Designing a nanobody against a Bacteroidota COQ10 START domain protein

The nanobody covers a patch of helices and loops that brings together residues from near the start of the target chain and from its C-terminal end. The target is a coenzyme Q-binding protein COQ10 START domain-containing protein from Bacteroidota. Nothing here has been tested at the bench: structures and effects on binding are all model predictions.

Target sequence: MSQFFYQCTVGLPVDTIDLYQWLTSLSEADYQRFSSGHRAIGLCRTEDGEGMINVESIGGNLLVQHYTIVQKDRTALKLVSPRTDAYLFHLLKMKVGVEWRMSIRYRDEESCLFTCEIGVSYPNELLAMASRFVAGPYFISRHLNEEAPRFAQDIERKFRNW

Starting nanobody: QVQLQESGGGLVQAGGSLRLSCAASGRIFSIIRIGWFRKAPGKEREFVAAIFWKSGFTYYADSVKGRFAFSRDNAKNTVYLQMNSLKPEDTAVYYCVANAFPSYYTNYSDRVLYWGQGTQVTVSS

Predicted complex (target, then binder):
């Protein structure tokens, strides 16, 4: 599993933020503002509980994540999409595993640390090697570094004092 | 749009208790959090307490911690503020406020707030 992470400070006390409320209140317009590759987002129900479908383009490849929200705490989120649809060059459809984590933790009385993590797993080592050959990890990392600071900015804006 | 109806205010002696209610109607699915603010004559409006709609997590102003407790009845879409050990300094008009998710714009810089009409709480010495 390839892992990518981003961390920054959010200028709000940890007690004034609810990550689960933030995530489940995102509009499609919000989602599209976080990255040029972001296409669509929607809440849904899965057989395993509350879910979310995300559609995005990374490095010219379209991904449709079928997330189940497995941790929905105020300070920590975990979303898993073990059979994400990946459309490579519009010619090859494959499945990849995606894990998305976000958390906040106490830093001081006026701020908290925000962490965003993405894990990606491929069906086999050959496909994992093919991804590295076409700079897949680079594009995923670049995408995370684009979107995650915008998550943090949106959280700060939405949860400021009233 | 979200509509809020406060109730439960009144006159009480110092050391007494009151429970405020705030019933939400309209686009309640869009509510992120509900809070109470209070306004006393000659003072600025101040934050009292808030509850996150989905998680139920509560947080309070320092001046009321340990004395006030927030709770929620999901079946009635109503939140309650239990106010104990009331002091004359708690005398104010209490406003229920909803922070909600009203619409989808590319520019989401302003928070949308819905205010109730207020309920008077008077604490005599």
């Amino acid at each position: 599993m390839s892992q990518f992470f981003y961390q920054c400070t959010v200028g709000l006390p940890v007690d004034t933020i609810d990550l689960y409320q933030w995530l489940t209140s995102l509009s499609e317009a919000d989602y599209q503002r976080f990255s040029s590759g972001h296409r669509a987002i929607g809440l849904c129900r899965t057989e395993d509980g509350e879910g979310m479908i995300n559609v995005e383009s990374i490095g010219g490849n379209l991904l449709v994540q079928h997330y189940t929200i497995v941790q929905k705490d105020r300070t920590a989120l975990k979303l898993v999409s073990p059979r994400t649809d990946a459309y490579l060059f519009h010619l090859l459809k494959m499945k990849v595993g995606v894990e998305w984590r976000m958390s906040i933790r106490y830093r001081d009385e006026e701020s908290c640390l925000f962490t965003c993590e993405i894990g990606v797993s491929y069906p086999n080592e050959l496909l994992a090697m093919a991804s590295r050959f076409v700079a897949g990890p680079y594009f995923i990392s670049r995408h995370l570094n684009e979107e995650a600071p915008r998550f943090a900015q949106d959280i700060e804006r939405k949860f400021r004092n009233w | 749009q979200v509509q809020l109806q406060e109730s439960g205010g009144g006159l009480v002696q110092a050391g007494g208790s009151l429970r405020l209610s705030c019933a939400a109607s309209g686009r309640i699915f869009s509510i992120i959090r509900i809070g109470w603010f209070r306004k006393a004559p000659g003072k600025e409006r101040e934050f009292v307490a808030a509850i996150f709609w989905k998680s139920g997590f509560t947080y309070y102003a320092d001046s009321v911690k340990g004395r006030f407790a927030f709770s929620r009845d999901n079946a009635k879409n109503t939140v309650y503020l239990q106010m104990n050990s009331l002091k004359p300094e708690d005398t104010a008009v209490y406003y229920c406020v909803a922070n909600a998710f009203p619409s989808y714009y590319t520019n989401y810089s302003d928070r949308v707030l819905y205010w109730g009409q207020g309920t008077q709480v008077t604490v005599s010495s």

Numbering runs sequentially along each chain rather than by an antibody scheme. Replacements are always in the nanobody, and each mutant is built on and compared with the current lead, the best design so far.

1. Arg111 in CDR3 hydrogen-bonds to the backbone of target Arg160 and Asn161, close to Arg160's positive charge. Is Arg111→Pro bad news for binding? No, predicted binding rises sharply, and this mutant becomes the current lead. Pro111 rests against target Lys158, and nanobody Asp110 gains a salt bridge to target Arg157. Relief of charge repulsion, perhaps with a stiffer loop, probably outweighs the lost hydrogen bonds.

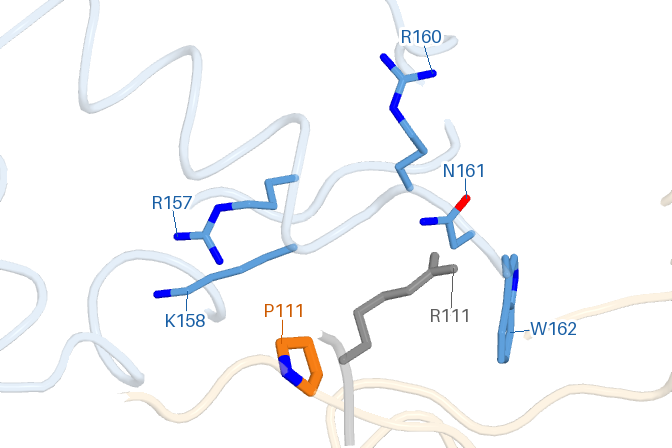
Arg111→Pro near target Arg157, Lys158, Arg160, Asn161 and Trp162, with the old side chain gray, the new one orange and target residues blue. Here and below, any dashes link polar atoms that lie close in one sampled model; only those that persist from model to model count as bonds in the text.

2. Asn99 in CDR3 lies against target Trp162. Is the effect of Asn99→Leu on predicted affinity positive, negative or null? Strongly negative. Leucine still touches Trp162, while nanobody Tyr59 loses contact with target Thr16. The site may need asparagine's smaller, polar side chain, though the contacts do not settle this.

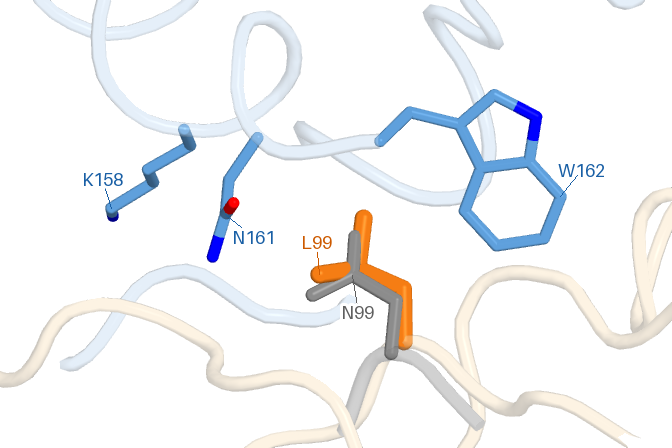
Asn99→Leu with target Lys158, Asn161 and Trp162.

3. Gly35 in CDR1 grazes target Trp162, and Phe57 in CDR2 leans on target Asp15 and Arg74. Is Gly35→Asp/Phe57→Asn a good idea or a bad one? A bad one: predicted binding drops steeply, and no reliable pose emerges. A charge beside the tryptophan or the loss of an aromatic ring could each be responsible.

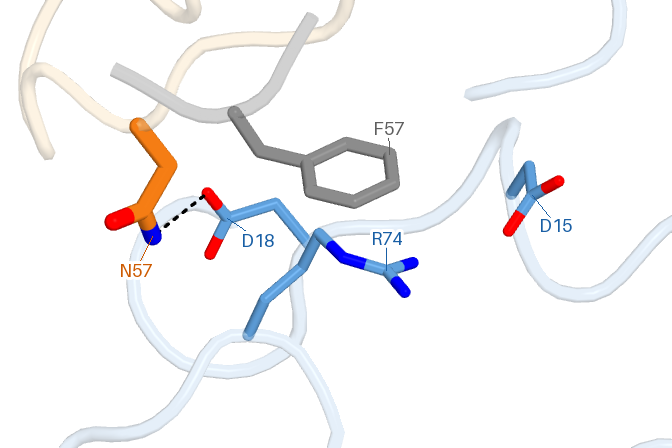
Phe57→Asn with target Asp15, Asp18 and Arg74.

4. Nanobody Arg33 in CDR1 hydrogen-bonds to the backbone of target Thr16 and Phe159 and touches Trp162, while Phe101 in CDR3 meets target Ser25. Is Arg33→Tyr/Phe101→Thr a stronger binder? No, it is predicted to be far weaker and cannot be placed with confidence. This pair alone cannot tell us which replacement does the harm.

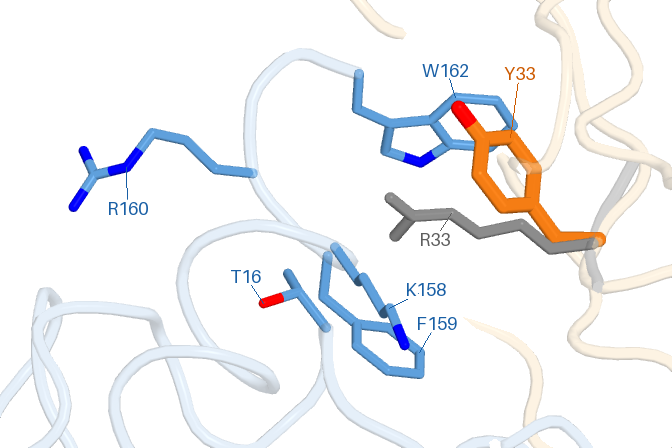
Arg33→Tyr laid onto the earlier design's pose, with target Thr16, Lys158, Phe159, Arg160 and Trp162.

5. Now only nanobody Arg33 changes, with the same backbone bonds and Trp162 contact at stake. Is Arg33→Tyr by itself bad news? Yes, predicted binding suffers badly, again without a trustworthy pose. This replacement is therefore damaging without any change at Phe101. Tyrosine probably cannot match arginine's flexible reach and multiple hydrogen-bond donors.

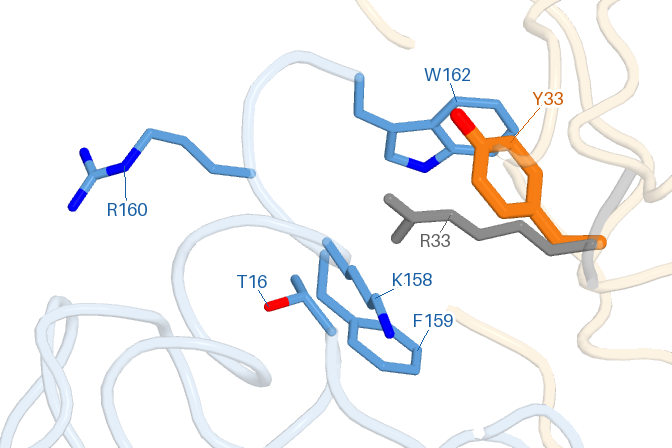
Arg33→Tyr alone, laid onto the earlier design's pose, with target Thr16, Lys158, Phe159, Arg160 and Trp162.

6. Ile32 in CDR1 nestles against target Gln21 and Phe159, and Ser55 in CDR2 hydrogen-bonds to target Asp18. Is the modelled effect of Ile32→Pro/Ser55→Thr positive, negative or null? Very negative, leaving the pose uncertain. Proline might distort CDR1, or threonine's extra methyl might crowd Asp18; the two cannot be separated here.

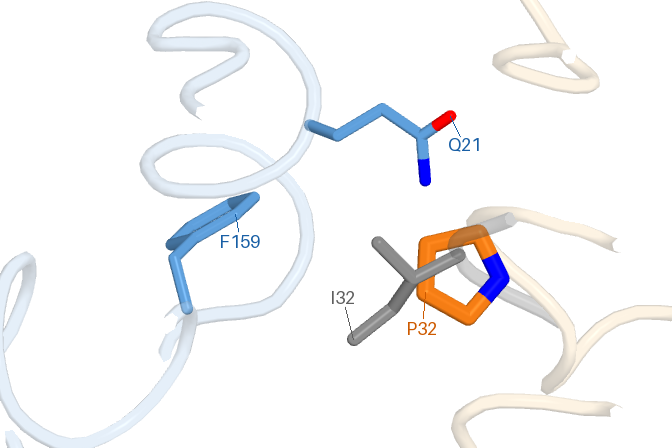
Ile32→Pro laid onto the earlier design's pose, with target Gln21 and Phe159.

7. Back to Phe57, which lies against target Asp15 and Arg74: is Phe57→Trp a good idea or a bad one? Neither, really. Predicted binding holds steady, and the current lead stays. Tryptophan keeps the Arg74 contact and hydrogen-bonds to Asp15's backbone, so the site seems to accept a larger ring without rewarding it.

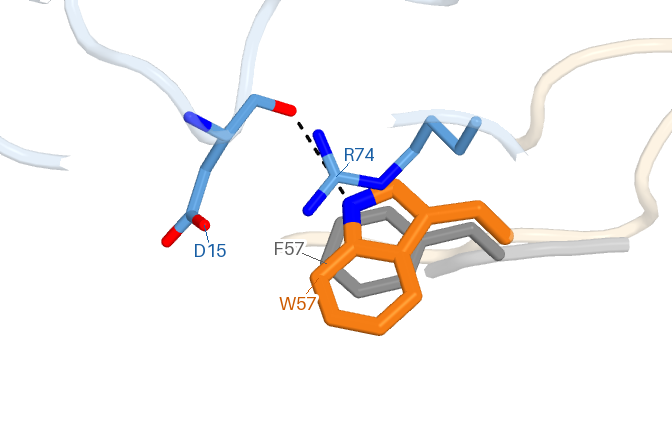
Phe57→Trp with target Asp15 and Arg74.

8. Ala50 in CDR2 touches target Trp162. Is Ala50→Val a stronger binder? No, it is computed to be much weaker. Valine still contacts Trp162, but nanobody Tyr59 loses its hydrogen bond to that residue. The likely trouble is that two extra methyl groups crowd an already snug fit.

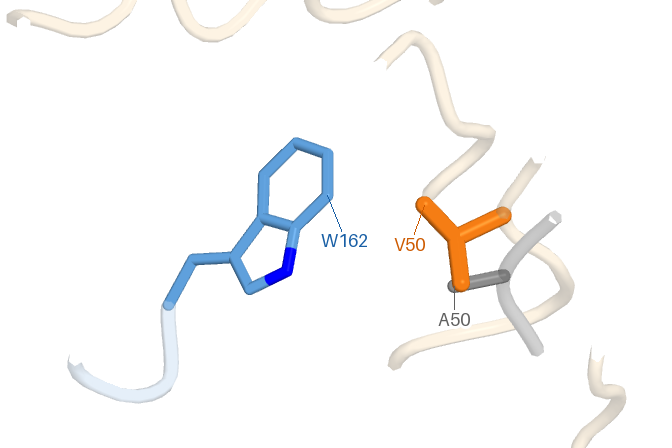
Ala50→Val with target Trp162.

9. Gly35 only brushes target Trp162, whereas Phe52 in CDR2 spans target Thr16, Ile17, Asp18, Arg74 and Phe159. Is Gly35→Leu/Phe52→Asp bad news? Yes, predicted binding falls heavily, and no dependable pose is found. Leucine may not fit where glycine sat, or aspartate may be repelled by Asp18.

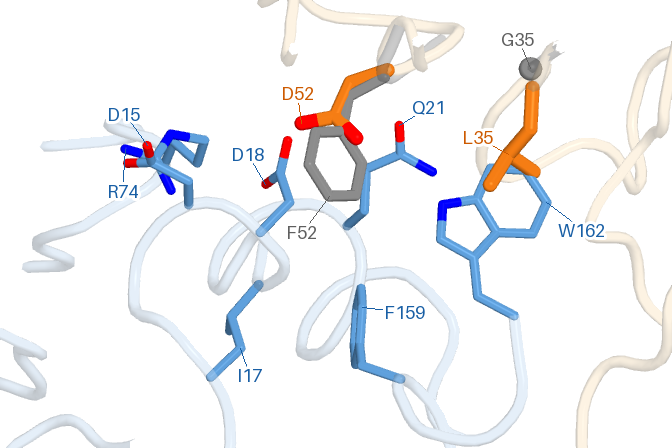
Gly35→Leu/Phe52→Asp laid onto the earlier design's pose, with target Asp15, Ile17, Asp18, Gln21, Arg74, Phe159 and Trp162.

10. Phe52 has those same five partners, and Tyr108 in CDR3 lies against target Arg33 and Arg157, hydrogen-bonding to the latter. Is the predicted effect of Phe52→Leu/Tyr108→Pro positive, negative or null? Positive, and this mutant becomes the current lead. Leu52 keeps only target Thr16 and Arg74, and Pro108 keeps target Arg33. Nanobody Ser55 gains a backbone hydrogen bond to target Asp18 and contact with Arg74, while Lys54 loses its hydrogen bonds to target Gln21 and Thr24, and Tyr59 its bond to Trp162. CDR2 may settle better or CDR3 may stiffen, but neither replacement can be credited alone.

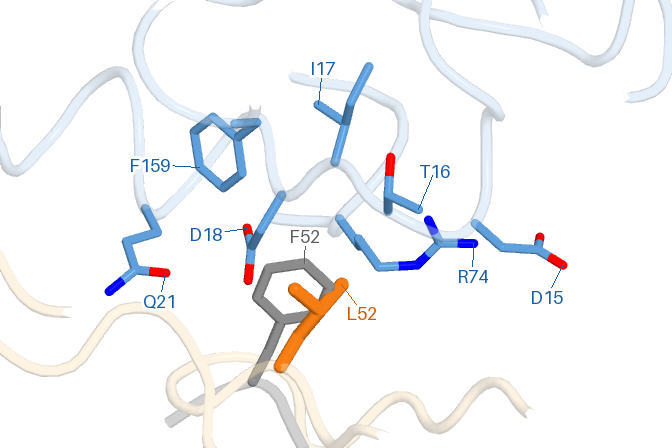
Phe52→Leu with target Asp15, Thr16, Ile17, Asp18, Gln21, Arg74 and Phe159.

11. In the current lead, Asn99 still rests on target Trp162. Is Asn99→Leu a good idea or a bad one in this setting? A bad one, with another large predicted drop. Leucine keeps the Trp162 contact, and this time nanobody Tyr59 parts from target Asp15. The repeat suggests that a greasier side chain is not automatically a better partner for this tryptophan.

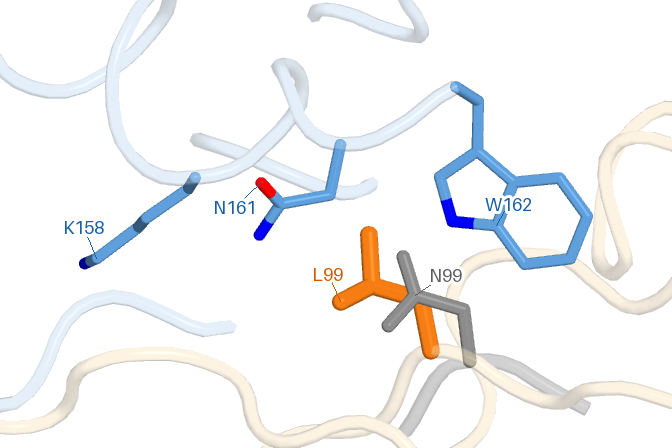
Asn99→Leu with target Lys158, Asn161 and Trp162.

12. Phe57 still meets target Asp15 and Arg74. Is Phe57→Tyr a stronger binder? No, it is predicted to bind about as well and is not carried forward. Tyrosine keeps both contacts and adds a hydrogen bond to Asp15, which may merely replace one that water would supply.

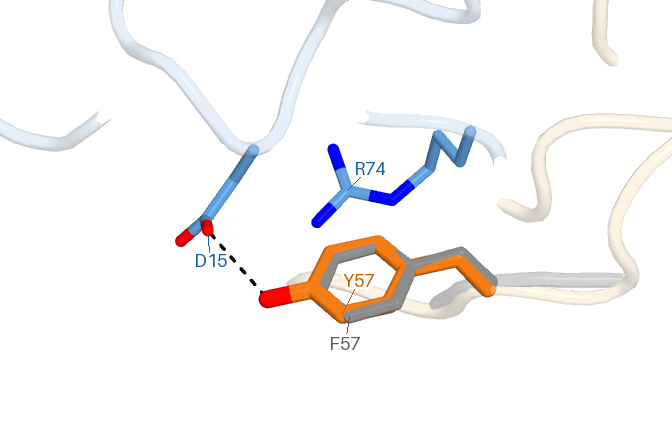
Phe57→Tyr with target Asp15 and Arg74.

13. Thr106 in CDR3 has no lasting contact with the target in the current lead. Is Thr106→Val bad news? No, the prediction is neutral, and threonine stays. Valine is similar in shape and finds no steady partner either, which probably explains the indifference.

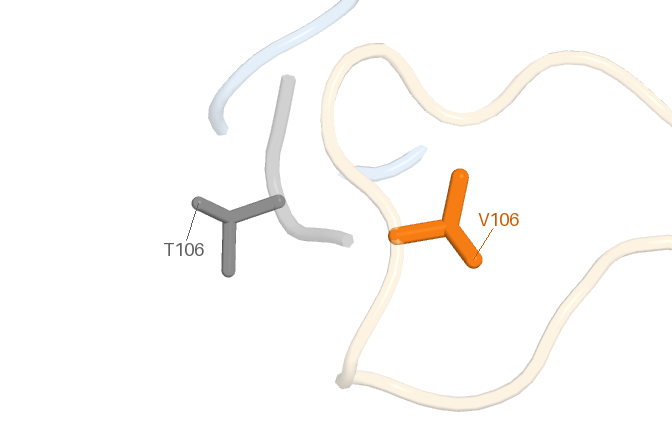
Thr106→Val, with the old binder laid onto the new pose and no target residue close enough to draw.

14. Consider Phe57 again, against target Asp15 and Arg74. Is the computed effect of Phe57→Glu positive, negative or null? Sharply negative, with no convincing pose. Glutamate could in principle pair with Arg74, but it removes the ring and brings negative charge near Asp15. Since tryptophan and tyrosine are tolerated, an aromatic face seems to be what counts.

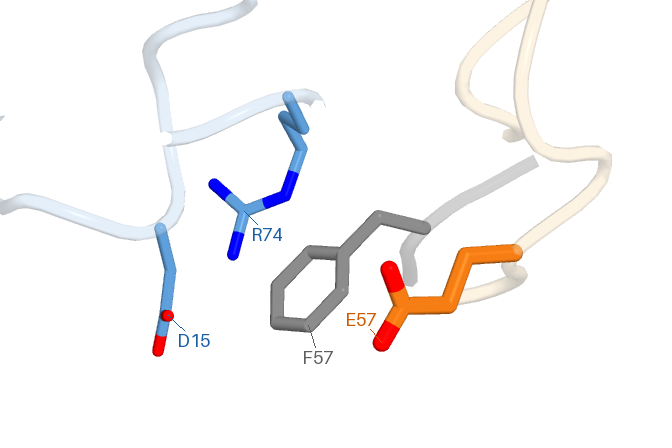
Phe57→Glu with target Asp15 and Arg74.

15. Asp110 in CDR3 forms a salt bridge with target Arg157. Is Asp110→Tyr a good idea or a bad one? A good one: predicted affinity rises, and this mutant becomes the current lead. Tyr110 hardly reaches Arg157, but neighboring Ser109 gains a backbone hydrogen bond to target Asp30. The benefit may come from the loop reseating, and the salt bridge appears dispensable.

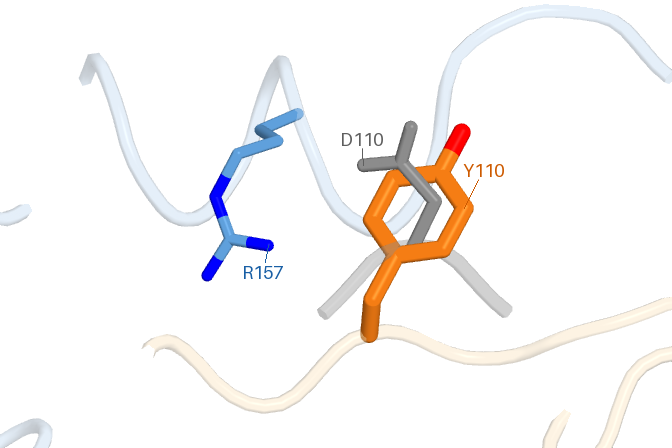
Asp110→Tyr with target Arg157.

16. Nanobody Arg33 now hydrogen-bonds to the backbone of target Phe159 and Arg160 and lies against Phe159 and Trp162. Tyr59 in CDR2 covers target Asp15 and Thr16. Is Arg33→Ile/Tyr59→Arg a stronger binder? No, it is predicted to be far weaker, and its placement is unreliable. Isoleucine cannot make arginine's side-chain hydrogen bonds, which fits the earlier result at this position, although Tyr59→Arg may contribute too.

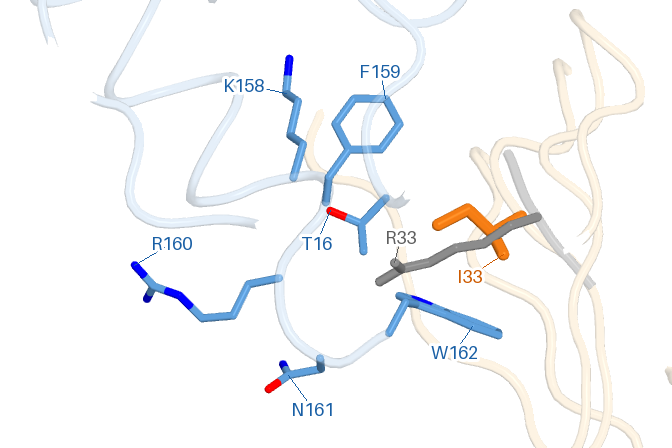
Arg33→Ile with target Thr16, Lys158, Phe159, Arg160, Asn161 and Trp162.

The best design overall is mutant 15, carrying Phe52→Leu/Tyr108→Pro/Asp110→Tyr/Arg111→Pro. It is predicted to bind far better than the starting nanobody, and its interface is modelled with confidence.

Final nanobody: QVQLQESGGGLVQAGGSLRLSCAASGRIFSIIRIGWFRKAPGKEREFVAAILWKSGFTYYADSVKGRFAFSRDNAKNTVYLQMNSLKPEDTAVYYCVANAFPSYYTNPSYPVLYWGQGTQVTVSS

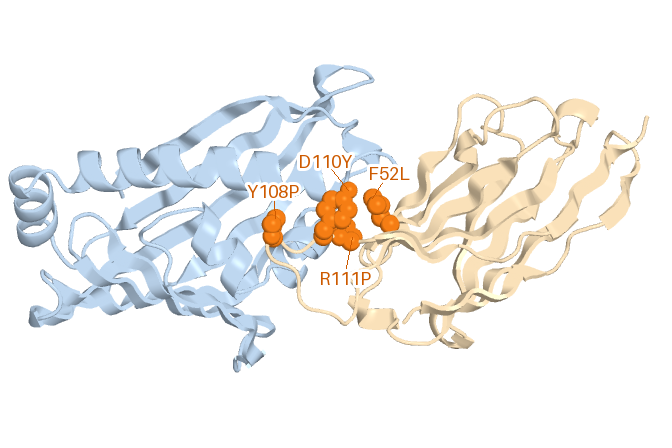
The whole final complex, with the target pale blue, the nanobody pale orange and side chains that differ from the start as orange spheres.

So what does this target want? The predictions favor a close fit around its Trp162, supplied by nanobody Arg33, Phe37, Ala50, Val97, Asn99 and Leu113. Keep arginine at 33 to bond with the target's backbone, a small residue at 50 and asparagine at 99. Gly35 and Ile32 are also safest left alone, though they were changed only in pairs.

Across target Asp15, Thr16, Asp18 and Arg74, the predictions favor an aromatic ring at nanobody position 57, with Leu52, Ser55 and Tyr59 alongside. Against the basic stretch of target Arg157, Lys158 and Arg160, they favor an uncharged run of CDR3: Pro108, Ser109, Tyr110 and Pro111, with the serine also bonding to target Asp30. They argue against positive charge at 111, an acid at 57 and extra hydrophobic bulk beside Trp162.